# Designing a minibinder against RpfG

The target is the cyclic di-GMP phosphodiesterase response regulator RpfG from Flavobacterium.

Target sequence: MPLKEILLIDDDQDDLDNFIDAIGSLNKNVSCHTLRSPLKALEELADSKKMPDLILLDYNMPYLNGMEFLRRLRAYPGLEGIEVVMFSTPEENVMLPWLAKNGISVKYISKPDTFEELKTLFSAML

Starting binder: NKKPIDLRRILKLKKGWVDLEVRNDYSQLRTPEATYRFSGKQPDIPEGLRYLVAKFLEANKELSKKEREEIIKVAEEIVKKAKKLIAEN

The two are predicted to dock like this:
Amino acid sequence: MPLKEILLIDDDQDDLDNFIDAIGSLNKNVSCHTLRSPLKALEELADSKKMPDLILLDYNMPYLNGMEFLRRLRAYPGLEGIEVVMFSTPEENVMLPWLAKNGISVKYISKPDTFEELKTLFSAML
Amino acid sequence: NKKPIDLRRILKLKKGWVDLEVRNDYSQLRTPEATYRFSGKQPDIPEGLRYLVAKFLEANKELSKKEREEIIKVAEEIVKKAKKLIAEN
């Protein structure tokens, strides 16, 4: 029975709690790990013996935003192959041009407004 | 009526705390900085807590030996109680 390992990086604790609750509602074997600090996340990934299957990455974070985090992740040997989905509040038509202007290619999903939409999103993703 | 699983212990550490929890639908380890949650089907849930403790201890090697042993001990107490409750249901 394969276990899906998900790392959520987001400085908003309310968002993290909602995401974990929604993922938990799927009746699937999932291990979630949340971190509010992108710097702590880089440290843990660098020291980790096992990589997550997926990183859900917020953009708007203090000290190191999601774009800066992704650049460092992709430059680090052994971490560059981890699947990342940027999962943040701004709409795609705002964020995708901005990311492209900065040379970043990443799957982007706007955070949905309701818990039911969130469950549907994660059901399709996992 | 099935007896719900709702087991929780909070341990104070030199720096911070760790909150260990087993419910019907998940096992969880939480600190001020991080949340680890294992969700899935019984009877896998109590084993999930063991898994989360292992991940937490690997990520937090600065914990003292006493702190690590106490976290393991309390987690095992919770797992044993949860398994008894599952067997009784």

Every structure and outcome here is a computed prediction, with no experiment to confirm it.

## Round 1

Q: Do the binder mutations I10→R and E33→D compromise binding relative to the starting design?

A: No, they are a predicted improvement. The binder's loop residue E33 only grazes the target, whereas the shorter D33 forms a salt bridge with target R36. That plausibly helps, but I10→R may contribute too, despite having no lasting contact. This design becomes the parent, on which further mutations are made.

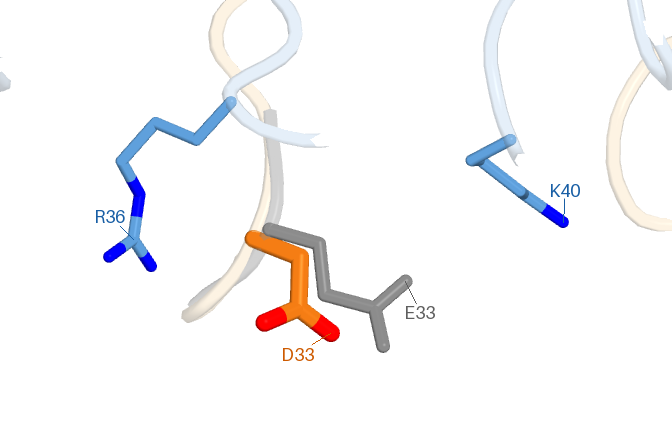
E33→D near target R36 and K40, with the old side chain gray, the new one orange and target residues blue. Each close-up shows one of several predicted models, with close polar atoms joined by dashes; some don't hold up in repeat predictions, and the text doesn't count them.

## Round 2

Q: Do Y36→L and R37→A sacrifice binding strength?

A: Yes, predicted strength falls, so the parent stays. Leucine still rests against target H33 but cannot make tyrosine's hydrogen bond to it. Alanine keeps the backbone bond to target C32 but gives up the salt bridge with target D21. Either loss could matter.

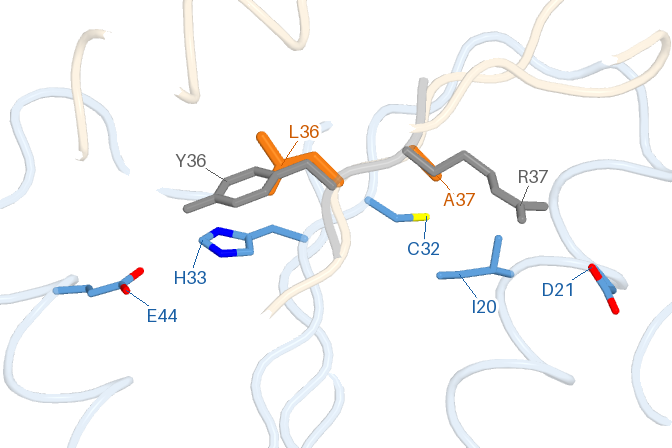
Y36→L and R37→A beside target I20, D21, C32 and H33.

## Round 3

Q: Would you expect A59→H to destabilise the binder–target complex?

A: No, the complex is likely stabilised, and H59 is carried forward. In the binder's helix, alanine simply lies against target E44. Histidine keeps that contact and adds hydrogen bonds to target E44 and S48, suggesting that this polar patch rewards a hydrogen-bonding partner.

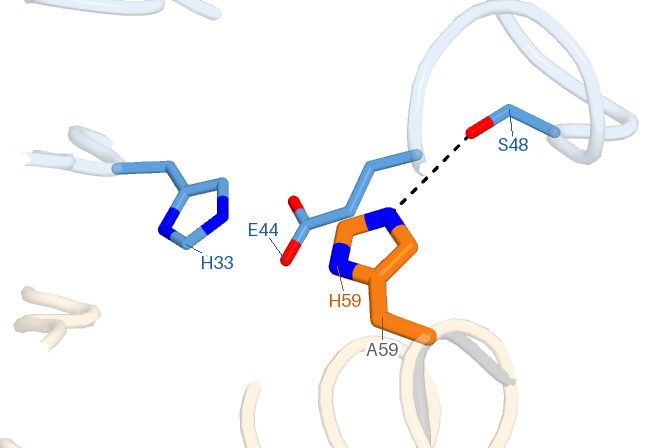
A59→H with target H33, E44 and S48.

## Round 4

Q: Is there any binding benefit from H59→Y?

A: None. It is a predicted liability, and histidine stays. Tyrosine touches target H33, E44 and S48, but the hydrogen bonds disappear. Its longer side chain may hold the polar group in an unsuitable place, and extra packing apparently does not compensate.

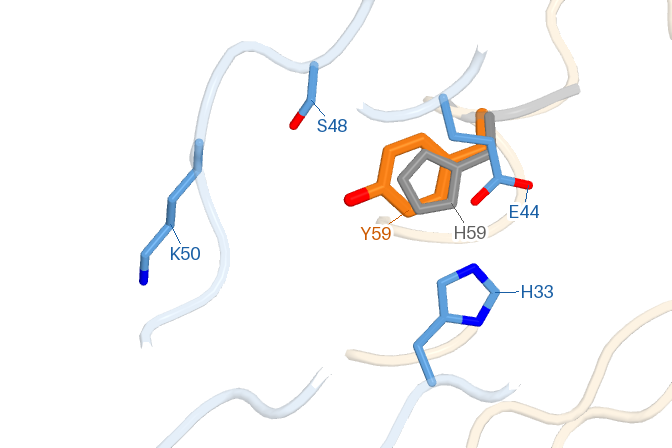
H59→Y among target H33, E44, S48 and K50.

## Round 5

Q: Do F38→Y and H59→A compromise binding relative to the parent?

A: Yes, predicted binding suffers badly, and neither is kept. The binder's ring at 38 shifts from target P2 and N29 to target L3, while alanine loses the hydrogen bonds to target E44 and S48. Undoing round 3 probably costs something, though tyrosine's share is unresolved.

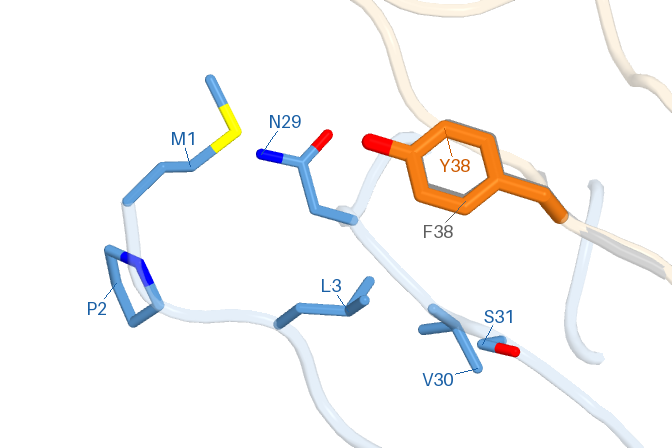
F38→Y near target P2, L3, N29 and S31.

## Round 6

Q: Does Q28→L sacrifice binding strength?

A: Yes, modelled strength drops sharply, so the parent stands. On the binder's third strand, Q28 only brushes target I20, and leucine finds no lasting contact. Binder F38 also loses touch with target N29, but these small changes hardly explain so large a penalty.

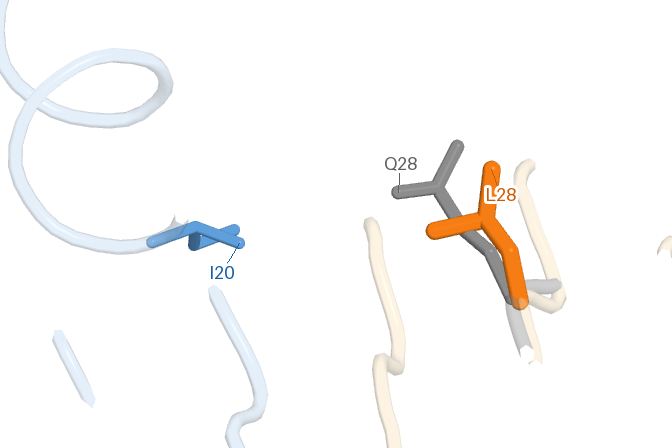
Q28→L beside target I20.

## Round 7

Q: Would you expect K41→R and L52→V to destabilise the complex?

A: No, it is likely stabilised, and both mutations enter the parent. In a binder loop, arginine retains lysine's backbone hydrogen bond with target N29 but no longer leans on target N27. In the helix, valine loses a marginal contact with target S31. The contacts leave this gain unexplained.

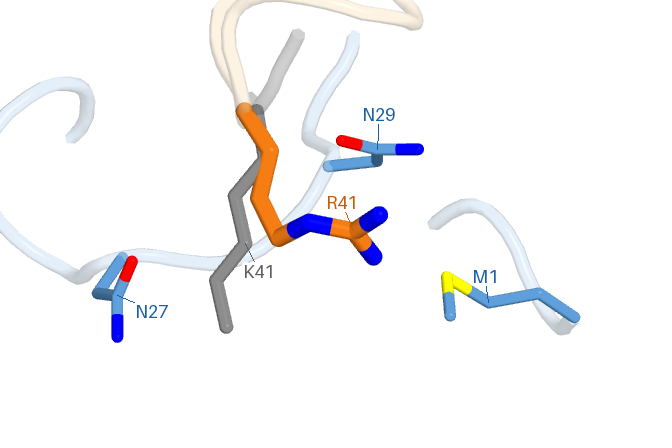
K41→R with target M1, N27 and N29.

## Round 8

Q: Any binding benefit from D33→G and R37→E?

A: None. They are a large predicted liability and are dropped. Glycine removes the salt bridge with target R36. Glutamate keeps the backbone bond to target C32 but loses the packing against target I20 and the bridge to target D21, whose negative charge may now repel it.

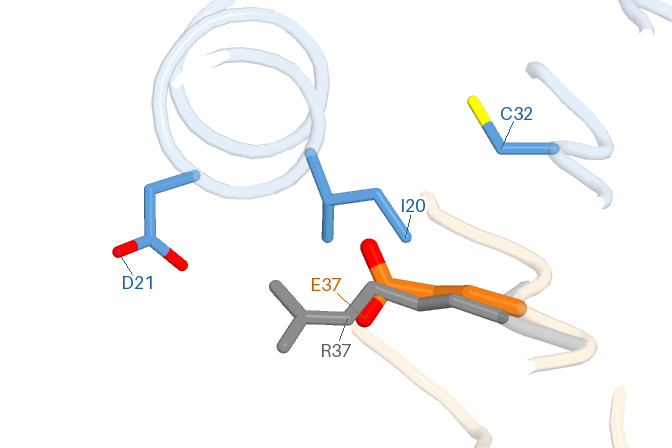
R37→E near target I20, D21 and C32.

## Round 9

Q: Do T35→N and D44→L compromise binding relative to the parent?

A: Yes, severely in the prediction, so the parent is unchanged. Asparagine preserves threonine's contacts with target H33 and T34. Leucine cannot replace the hydrogen bond from binder D44 to target N29, which binder F38 also leaves. That points toward position 44, although losing a strand-favoring threonine could hurt too.

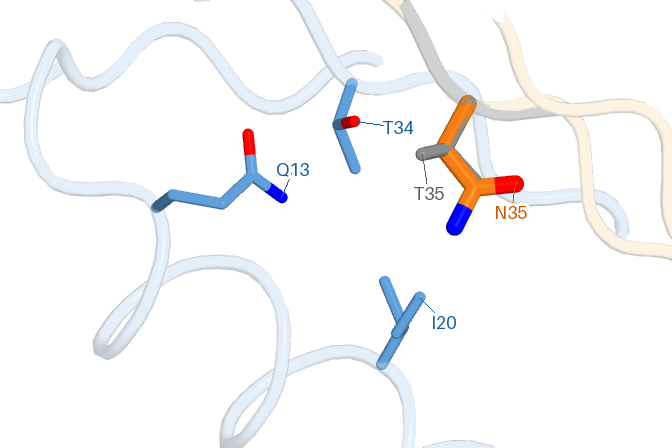
T35→N with target Q13, I20 and T34.

## Round 10

Q: Does A34→L sacrifice binding strength?

A: Yes, a great deal of predicted strength is lost, and alanine stays. On the binder's fourth strand, A34 scarcely reaches the target, while leucine presses against target H33 and L35. The added contacts do not account for the loss; perhaps the bulk crowds the paired binder and target strands.

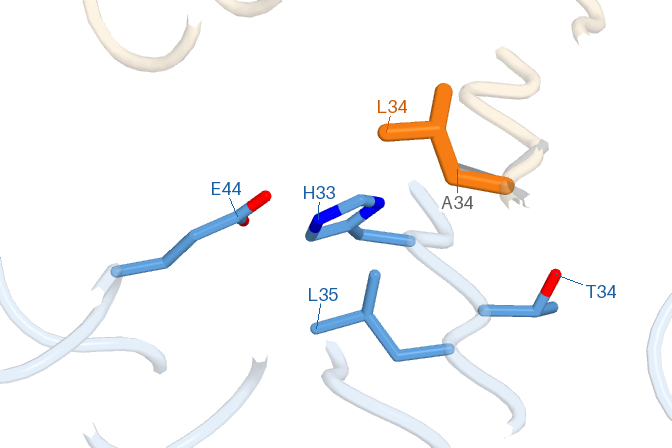
A34→L beside target H33, T34, L35 and E44.

## Round 11

Q: Would you expect G40→Q and Y51→E to destabilise the complex?

A: Yes, it is likely much less stable, so both are discarded. Glutamine gains contact with target N29, but glutamate loses tyrosine's packing against target L3, E5 and S31 and its hydrogen bond to E5. Placing an acid near target E5 may be costly, as may replacing a flexible loop glycine.

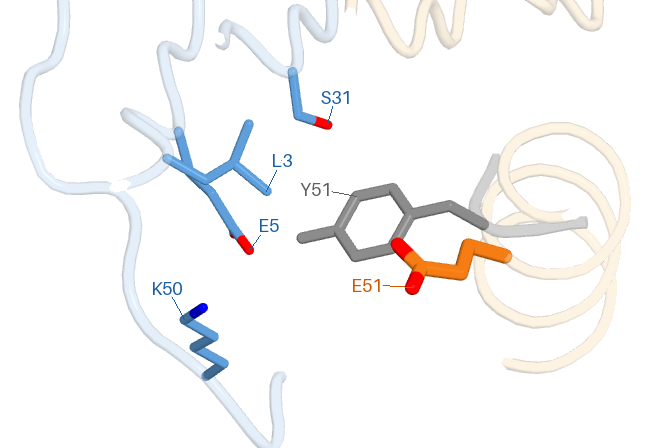
Y51→E among target L3, E5, S31 and K50.

## Round 12

Q: Does F38→L bring any binding benefit?

A: None. It is a computed liability, and phenylalanine remains. The ring rests on target L3 and N29, whereas leucine only skims the surface. Binder R41 and D44 also lose their hydrogen bonds to target N29, so the ring may help organise its surroundings.

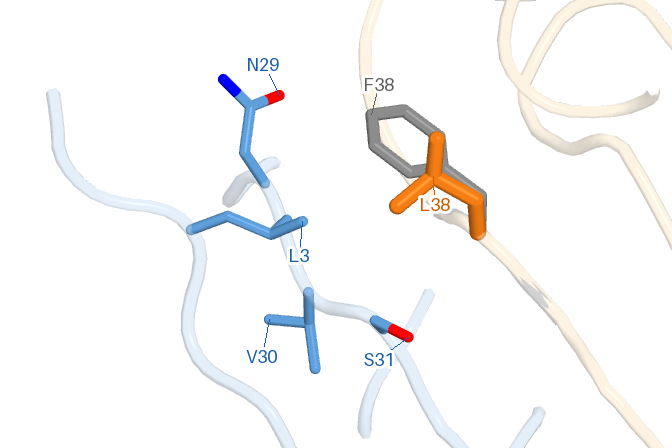
F38→L near target L3, N29, V30 and S31.

## Round 13

Q: Do Y36→S and R41→F compromise binding relative to the parent?

A: Yes, predicted binding is far worse, and the parent is retained. There, binder Y36 packs against and hydrogen-bonds to target H33, and binder R41 makes a backbone hydrogen bond with target N29. The variant cannot be placed reliably on the target, so its contacts are unknown.

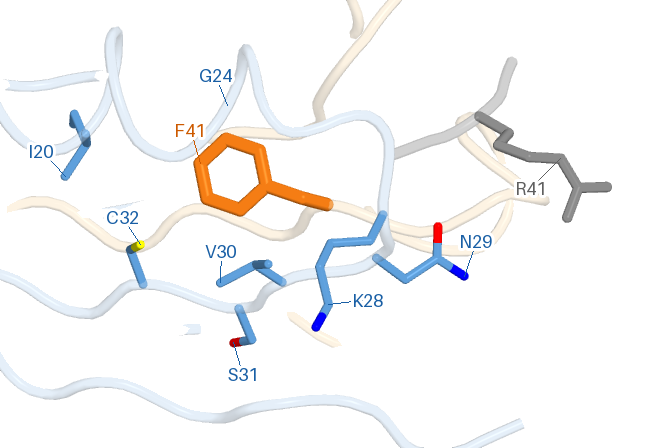
R41→F, laid onto the parent's pose, near target K28, N29 and V30.

## Round 14

Q: Do Y36→M and D44→A sacrifice binding strength?

A: Yes, modelled strength declines, and neither is adopted. Methionine touches target H33 without hydrogen-bonding to it, and alanine loses the bond to target N29. Both remove a polar group from the interface, and their effects cannot be separated.

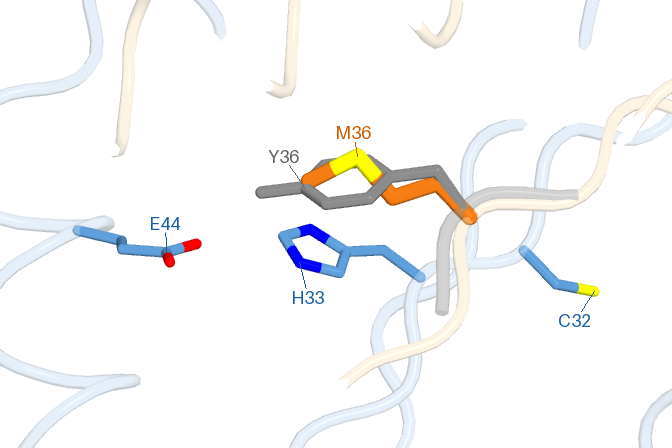
Y36→M with target C32, H33 and E44.

## Round 15

Q: Would you expect R30→N and F38→I to destabilise the complex?

A: Yes, it is likely destabilised, so the parent holds. On the binder's third strand, the short, neutral asparagine loses arginine's salt bridge with target D17. Isoleucine keeps contact with target L3 but trades target N29 for S31. Either the missing charge or the missing ring could be responsible.

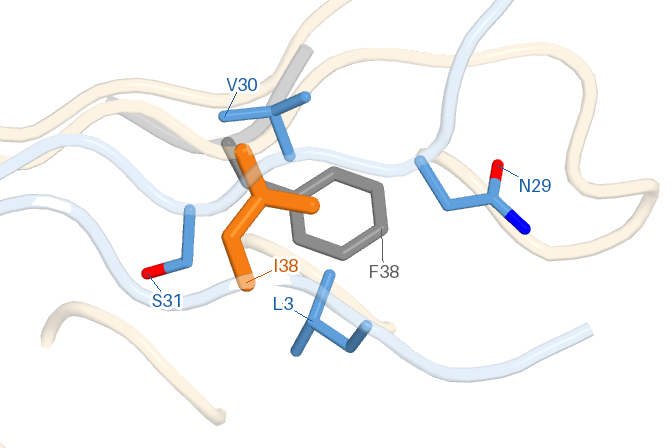
F38→I beside target L3, N29, V30 and S31.

## Round 16

Q: Any binding benefit from Y36→F and R37→E?

A: None. They are a major predicted liability and are set aside. Phenylalanine still meets target H33 but lacks the hydroxyl for a hydrogen bond. Glutamate keeps contact with target I20 and C32 but loses the bridge to target D21. Since packing survives, the polar changes are the likelier cause.

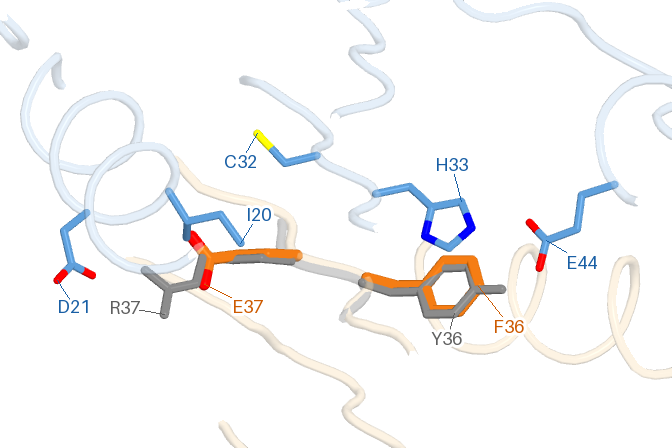
Y36→F and R37→E near target I20, D21, C32 and H33.

## What this target wants

The best design comes from round 7. It carries I10→R, E33→D, K41→R, L52→V and A59→H, and is predicted to bind far better than the start.

Final binder: NKKPIDLRRRLKLKKGWVDLEVRNDYSQLRTPDATYRFSGRQPDIPEGLRYVVAKFLEHNKELSKKEREEIIKVAEEIVKKAKKLIAEN

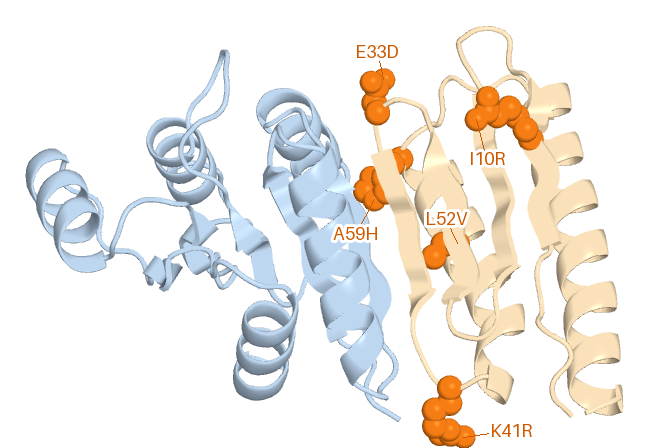
The final complex, with the target pale blue, the binder pale orange and side chains that differ from the start as orange spheres.

The predictions favor a binder strand whose T35, R37 and S39 pair backbone to backbone with target T34, C32 and V30. Complementary charges surround it: binder R30, R37 and K55 meet target D17, D21 and E5, while binder D33 meets target R36.

They also favor aromatic side chains in particular places: binder F38 against target L3 and N29, and the hydrogen-bonding binder tyrosines Y36 and Y51 against target H33 and E5. Binder R41 and D44 hydrogen-bond with target N29. At binder position 59, histidine beats alanine and tyrosine, although only its packing against target E44 persists in the final model.

The predictions argue against leucine at binder positions 28, 34 and 38, each tested alone. With less certainty, because those mutations came in pairs, they also discourage acids near target D21 or E5 and the removal of hydrogen-bonding groups at binder positions 36 and 44.